# Designing a minibinder for a DUF6894 protein

The target is a DUF6894 domain-containing protein from Methylobacteriaceae.

Target sequence: MPRYFFDTHDGEFHRDDEGSEQADFEAARKEAMIFLPEVARWEIPKDGDHRSFSVFVRDESGAIVYTGTLTYSGLRLTSAG

Starting binder sequence: QEIFEIDGYGELRLVGEDAEYDKDTHTLNATFDFKFFPDNDGDYYYFTVTLTFHDEKASESDFEFLKEIIIEVMADVVKKKV

Backbone model:
């Protein structure tokens, strides 16, 4: 199975040196769509923040073949508004 | 509006959803807006989550797939805010 690498940026760049085997490009693309929300699940609990998380999918040649970004904004409000 | 009771934590409401595909940039943008009421009244948290993918062709199934994931994620996120 082809191997794809999922580099990320969450304020710092993190290179994926291990990678994961995926059936094809479509499988890697779907994994990226799952991965971004999963990163947000662990990072978003911080109050009142604007956060941005990116994933860069690389193939075995080193080429970026798919990219995604998640942007989160959170704000506490009162019902009196 | 879609409303989700998060047992022991409050009420999560999906109050907006939007999908836009820009053919010039091959970009899918999916935006989801939530309100979370920890006491089911009064104060609430407002969350906006936008996912952007550079994608040759987006489909309706991609948007629905993202929506399912984001709802599940936000249900967990609000448990950590309370």
């Amino acid at each position: 199975m082809p191997r794809y690498f999922f580099d990320t940026h969450d304020g710092e760049f993190h290179r994926d040196d291990e990678g994961s085997e995926q059936a094809d490009f479509e499988a890697a693309r779907k994994e990226a769509m799952i991965f971004l929300p999963e990163v947000a699940r662990w990072e978003i609990p911080k109050d009142g923040d604007h956060r941005s998380f990116s994933v860069f999918v690389r193939d075995e040649s080193g080429a970026i073949v798919y990219t995604g970004t998640l942007t989160y904004s959170g704000l506490r409000l009162t019902s009196a508004g | 509006q879609e409303i989700f009771e998060i047992d022991g934590y409050g009420e999560l409401r999906l109050v907006g959803e939007d999908a836009e595909y820009d053919k010039d940039t091959h970009t899918l943008n999916a935006t989801f807006d939530f309100k979370f009421f920890p006491d089911n009244d009064g104060d609430y948290y407002y969350f906006t989550v936008t996912l952007t993918f550079h994608d040759e062709k987006a489909s309706e199934s991609d948007f629905e797939f993202l929506k399912e994931i984001i709802i599940e994620v936000m249900a967990d996120v609000v448990k950590k805010k309370v």

All structures and changes in binding described here come from computation rather than experiment.

## The binder's helix

Q: What does V73I do, adding one carbon to a side chain midway along the binder's helix?

A: Predicted affinity is about the same, so the starting design remains the reference, the design each mutant is built from and compared with. Val73 rests against the target's Pro37 and Arg41. Isoleucine keeps both and also reaches target Glu38, while binder Lys81 gains a hydrogen bond to the backbone of target Gly48. There is room for the larger side chain, but the added contacts bring no clear benefit.

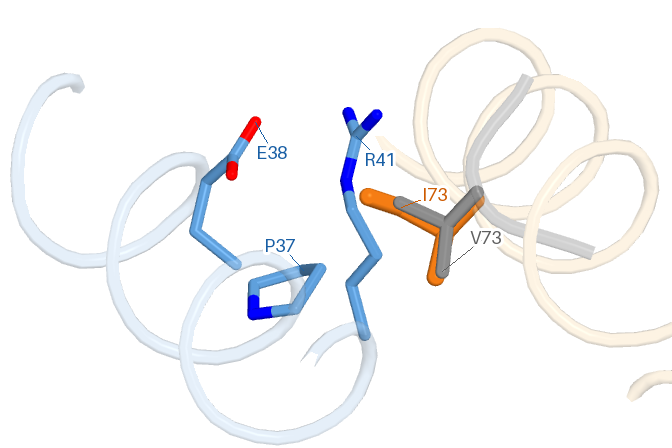
V73I, with the old side chain in gray, the new one in orange, and target Pro37, Glu38 and Arg41 in blue. Each close-up shows one of several predicted models, with close polar atoms joined by dashes; the text goes by what most predictions agree on, which may be fewer bonds.

Q: What happens when K81E reverses a charge at the end of the helix?

A: This mutant is expected to bind about as well as the reference, and it is not kept. Lys81 lies against Pro45 and Lys46 in a target loop, whereas glutamate finds no lasting partner. Elsewhere, binder Lys80 gains a hydrogen bond to the backbone of target Trp42, and binder Asp43 loses its salt bridge to target Arg76. These changes may offset one another, or each may count for little.

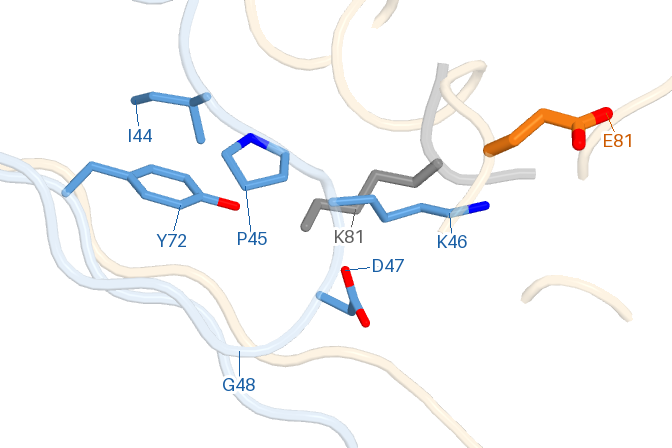
K81E beside the target stretch from Ile44 to Gly48, along with Tyr72.

Q: How does the binder respond to D62P, a proline near the start of the helix?

A: Predicted affinity hardly moves, and Asp62 stays. The aspartate forms salt bridges with target Arg29 and Lys30 and leans against Met33. Proline retains only the Met33 contact. Exposed salt bridges often contribute little because water competes for the charges, and proline is usually easiest to accommodate in a helix's first turn. Both effects could account for the tolerance.

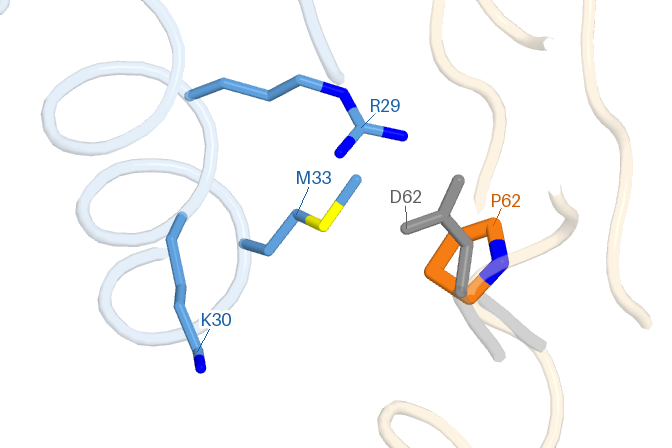
D62P with target Arg29, Lys30 and Met33.

## Around the target's Met33

Q: What comes of L28F, which puts an aromatic ring on the binder's third strand?

A: The mutant is expected to be a stronger binder, and it becomes the reference. Leu28 has no consistent contact with the target, and Phe28 only grazes target Met33. So faint a contact does not explain the gain well. The ring may fill space behind the interface and steady the binder residues that face the target, but that is an inference.

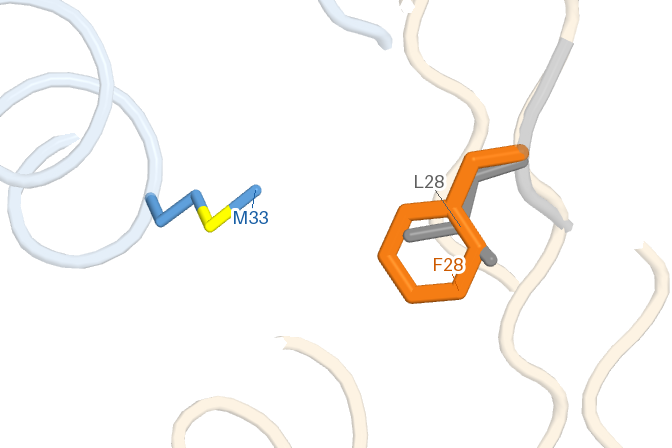
L28F with target Met33.

Q: With Phe28 in place, how does L51Y on the binder's fourth strand fare?

A: Predicted affinity is lower, so Leu51 is retained. Leucine nestles against target Pro37 and Leu70. Tyrosine keeps Leu70, trades Pro37 for Met33 and Leu36, and hydrogen-bonds to target Tyr66. Binder Lys81 also gains a hydrogen bond to target Tyr72.

However, the binder's nearby Phe53 loses its contacts with target Met33, Leu36 and Gly68. The tyrosine appears to displace a neighbor that already suits this hydrophobic patch. New contacts at a mutated position have to be weighed against what the surrounding residues give up.

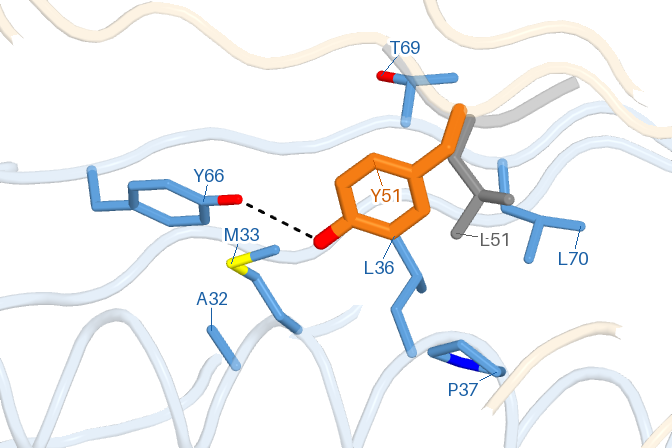
L51Y among target residues including Met33, Leu36, Pro37, Tyr66 and Leu70.

Q: And L66F, which places a ring on the binder's helix?

A: This mutant is expected to be a much weaker binder, and it is dropped. Leu66 sits against target Met33, and phenylalanine touches both Met33 and Pro37. Around it, binder Asp55 loses its hydrogen bond to target Tyr66, binder Phe65 parts from target Lys30, and binder Ile69 parts from target Ile34. A plausible reading is that the ring is too bulky here and keeps the binder's helix from seating properly against the target's.

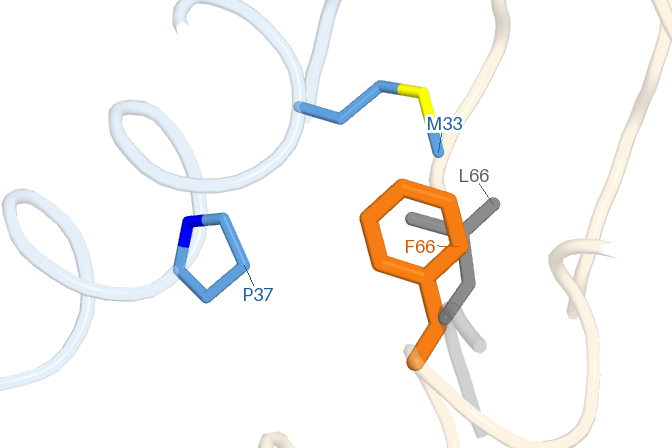
L66F with target Met33 and Pro37.

## The binder's loop and the latter half of its helix

Q: Does it matter if D43N removes a charge from the loop before the binder's fourth strand?

A: Predicted affinity is essentially unchanged, and the L28F design is still the reference. In that design, Asp43 lies against target Thr78 and lacks the Arg76 salt bridge seen at the start. Asparagine just brushes target Leu77, Thr78 and Ser79. With no steady salt bridge to lose, removing the charge probably costs little.

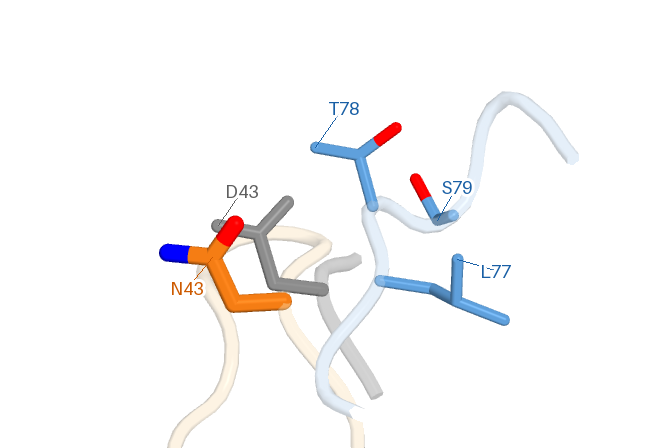
D43N with target Leu77, Thr78 and Ser79.

Q: What is the effect of K80I, a hydrophobic substitution near the end of the helix?

A: The mutant is expected to be neither stronger nor weaker, and it is set aside. Lys80 hydrogen-bonds to the backbone of target Arg41 and Ile44. Isoleucine's side chain cannot do that and settles against target Pro45 instead. Meanwhile, binder Lys81 picks up contact with target Ile44 and a hydrogen bond to the Gly48 backbone, so one set of interactions replaces another.

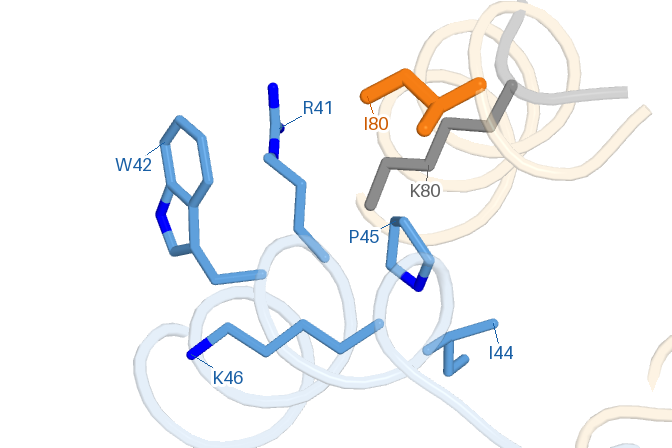
K80I with target Arg41, Trp42, Ile44, Pro45 and Lys46.

Q: What about a small polar residue at the same position, K80T?

A: Again the predicted affinity is similar, and Lys80 stays. Threonine gives up the lysine's hydrogen bonds and makes only glancing contact with target Lys46. This time no other binder residue gains a contact in exchange, which suggests that those hydrogen bonds contribute little in the first place.

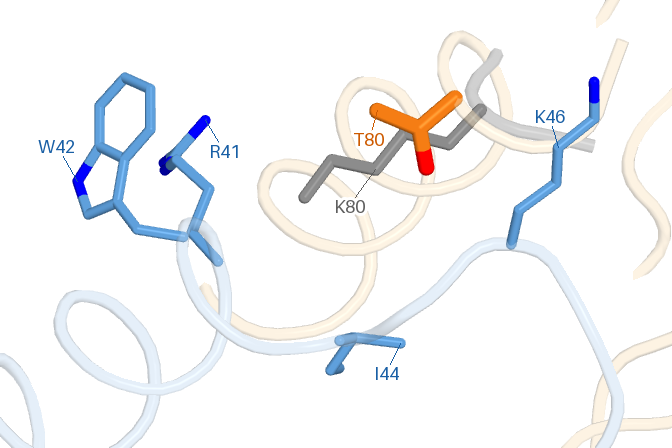
K80T with target Arg41, Trp42, Ile44 and Lys46.

Q: One residue along, how does K81L compare?

A: Expected binding is level with the reference, so the mutation is not adopted. Lys81 touches target Lys46, while leucine has no persistent contact with the target. Positive, negative and hydrophobic side chains all give similar predictions at position 81, so this tip of the helix seems to bear little of the load.

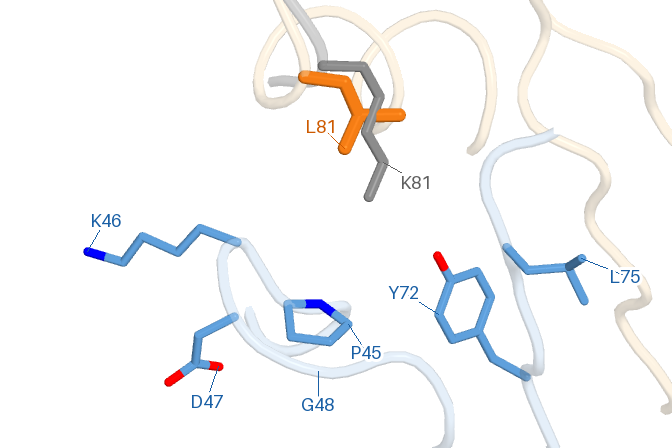
K81L near target Pro45 through Gly48, Tyr72 and Leu75.

Q: What follows when I69N puts a polar side chain in the middle of the helix?

A: There is no clear change in predicted affinity, and Ile69 is retained. Isoleucine makes hydrophobic contact with target Ile34 and Pro37. Asparagine keeps Pro37, loses Ile34 and hydrogen-bonds to the backbone of target Met33, while binder Lys81 gains a hydrogen bond to target Tyr72. A polar group is usually costly on a hydrophobic surface, but finding a backbone partner may ease that cost.

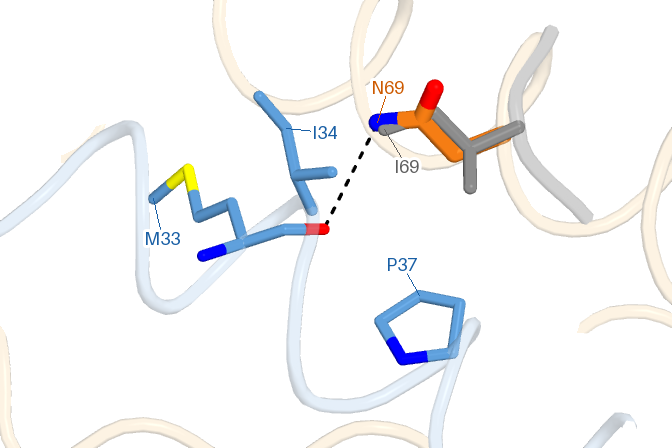
I69N with target Met33, Ile34 and Pro37.

## Along the target's strand and neighboring helix

Q: Back in the binder's loop, what does the smaller side chain of D43S do?

A: The mutant is expected to bind much like the reference, and it is not carried forward. Serine preserves the aspartate's contact with target Thr78 and adds a hydrogen bond to target Arg76. Aspartate, asparagine and serine thus appear interchangeable here, although all are small and polar, so they say little about bulkier choices.

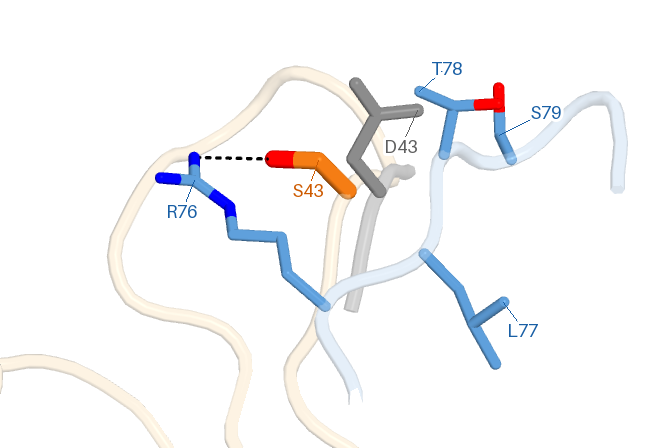
D43S with target Arg76, Leu77, Thr78 and Ser79.

Q: What happens when G42P replaces the adjacent glycine with proline?

A: Predicted affinity is higher, and this mutant, carrying both L28F and G42P, becomes the reference. Gly42 has a backbone hydrogen bond to target Ser79 in the starting design, but no stable target contact in the L28F design. With proline, that backbone pairing returns, and the residue's backbone also bonds to the Ser79 side chain. In addition, binder Asp41 forms a salt bridge with target Arg76, binder Asp43 rests against the same arginine, and binder Lys81 hydrogen-bonds to target Tyr72.

Glycine allows a backbone many shapes, whereas proline allows few. Since Pro42 engages the target through its backbone, the likely explanation is that its ring holds the loop in a shape suited to binding.

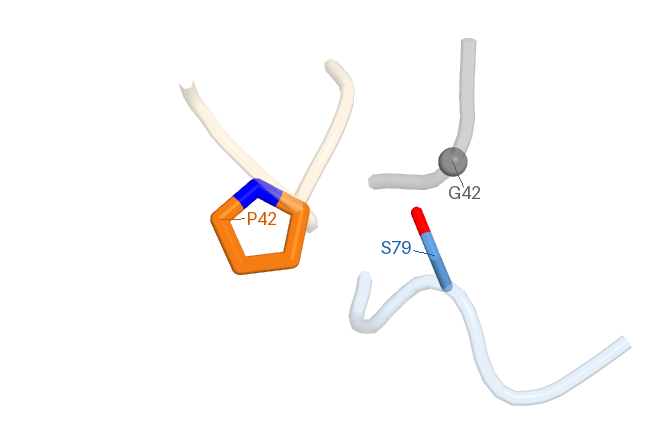
G42P with target Ser79, the old binder overlaid on the new pose.

Q: How does T48N, in the middle of the binder's fourth strand, affect things?

A: It leaves predicted affinity about where it is, and Thr48 remains. Threonine and asparagine both pair with target Ser73 through a backbone-to-backbone hydrogen bond. That bond does not involve the side chain, which probably explains why either residue serves.

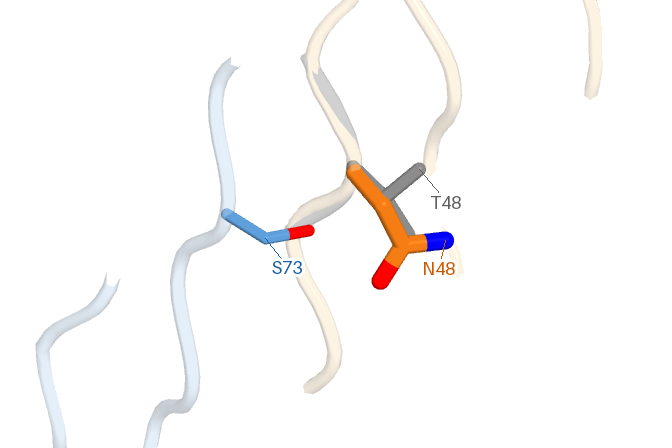
T48N with target Ser73.

Q: On the helix, does moving a side-chain branch with I69L make a difference?

A: The mutant is expected to be a comparable binder, so the reference stands. Leucine contacts target Ile34 and Pro37 just as isoleucine does, although binder Phe65 loses touch with target Met33. Together with I69N, this suggests that position 69 accepts varied side chains of roughly this size.

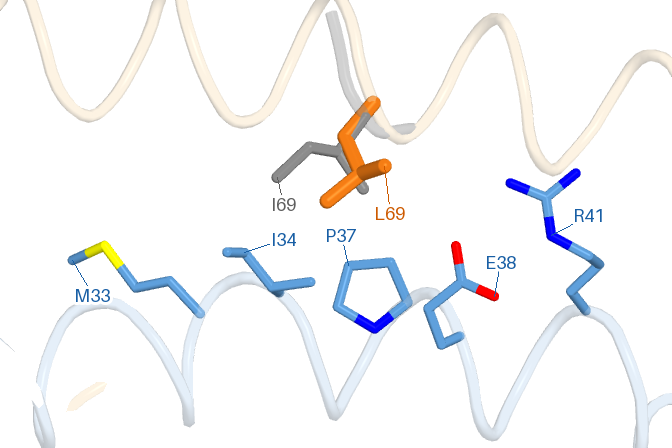
I69L with target Met33, Ile34, Pro37, Glu38 and Arg41.

Q: What does the charge reversal D39K do in the binder's loop?

A: Predicted affinity holds steady, and the mutation is left out. Neither aspartate nor lysine makes sustained contact with the target, so the charge at this position seems too remote to matter much.

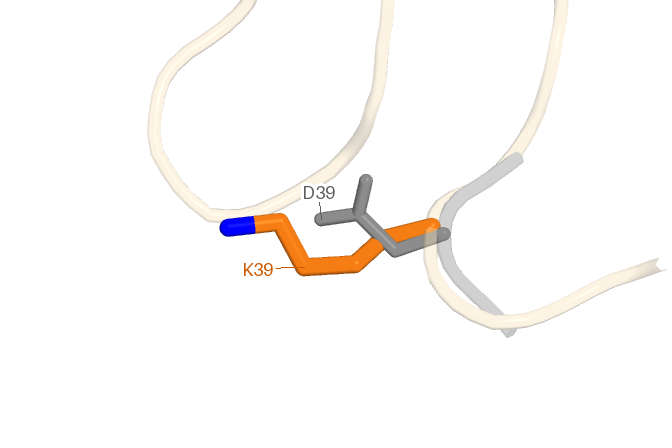
D39K, with no target residue near enough to be drawn.

## What this target wants from a binder

The best design carries L28F and G42P, and it is expected to be a much stronger binder than the starting design, with a confidently predicted interface.

Final binder sequence: QEIFEIDGYGELRLVGEDAEYDKDTHTFNATFDFKFFPDNDPDYYYFTVTLTFHDEKASESDFEFLKEIIIEVMADVVKKKV

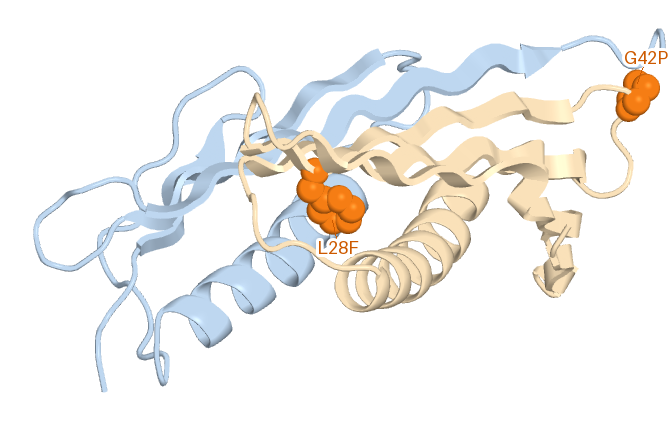
The whole final complex, with the target in pale blue, the binder in pale orange, and the side chains from L28F and G42P as orange spheres.

The predictions favor a binder that pairs a strand with the target's strand and lays a helix against the target's helix. Binder Tyr44, Tyr46, Thr48, Thr50, Thr52 and His54 form a ladder of backbone hydrogen bonds running from target Leu77 to Thr67. Proline is favored over glycine at binder position 42, where the pairing extends to target Ser79.

Beside this ladder, target Met33, Ile34, Leu36, Pro37 and Leu70 offer a hydrophobic surface, covered by binder Val49, Leu51, Phe53, Phe65, Leu66, Ile69, Ile70 and Val73. The placement of bulk appears to matter here. The predictions favor phenylalanine at position 28, just behind the contact surface, but leucine at 51 and 66. They disfavor tyrosine at 51 and especially phenylalanine at 66, both of which gain contacts while their neighbors lose them.

Binder positions 39, 43, 48, 62, 69, 73, 80 and 81 tolerate the substitutions tried, and changing peripheral charges or adding an isolated hydrogen bond does little for predicted affinity. What the predictions favor is an intact strand pairing, a restrained loop leading into it, and hydrophobic side chains that fit together without crowding.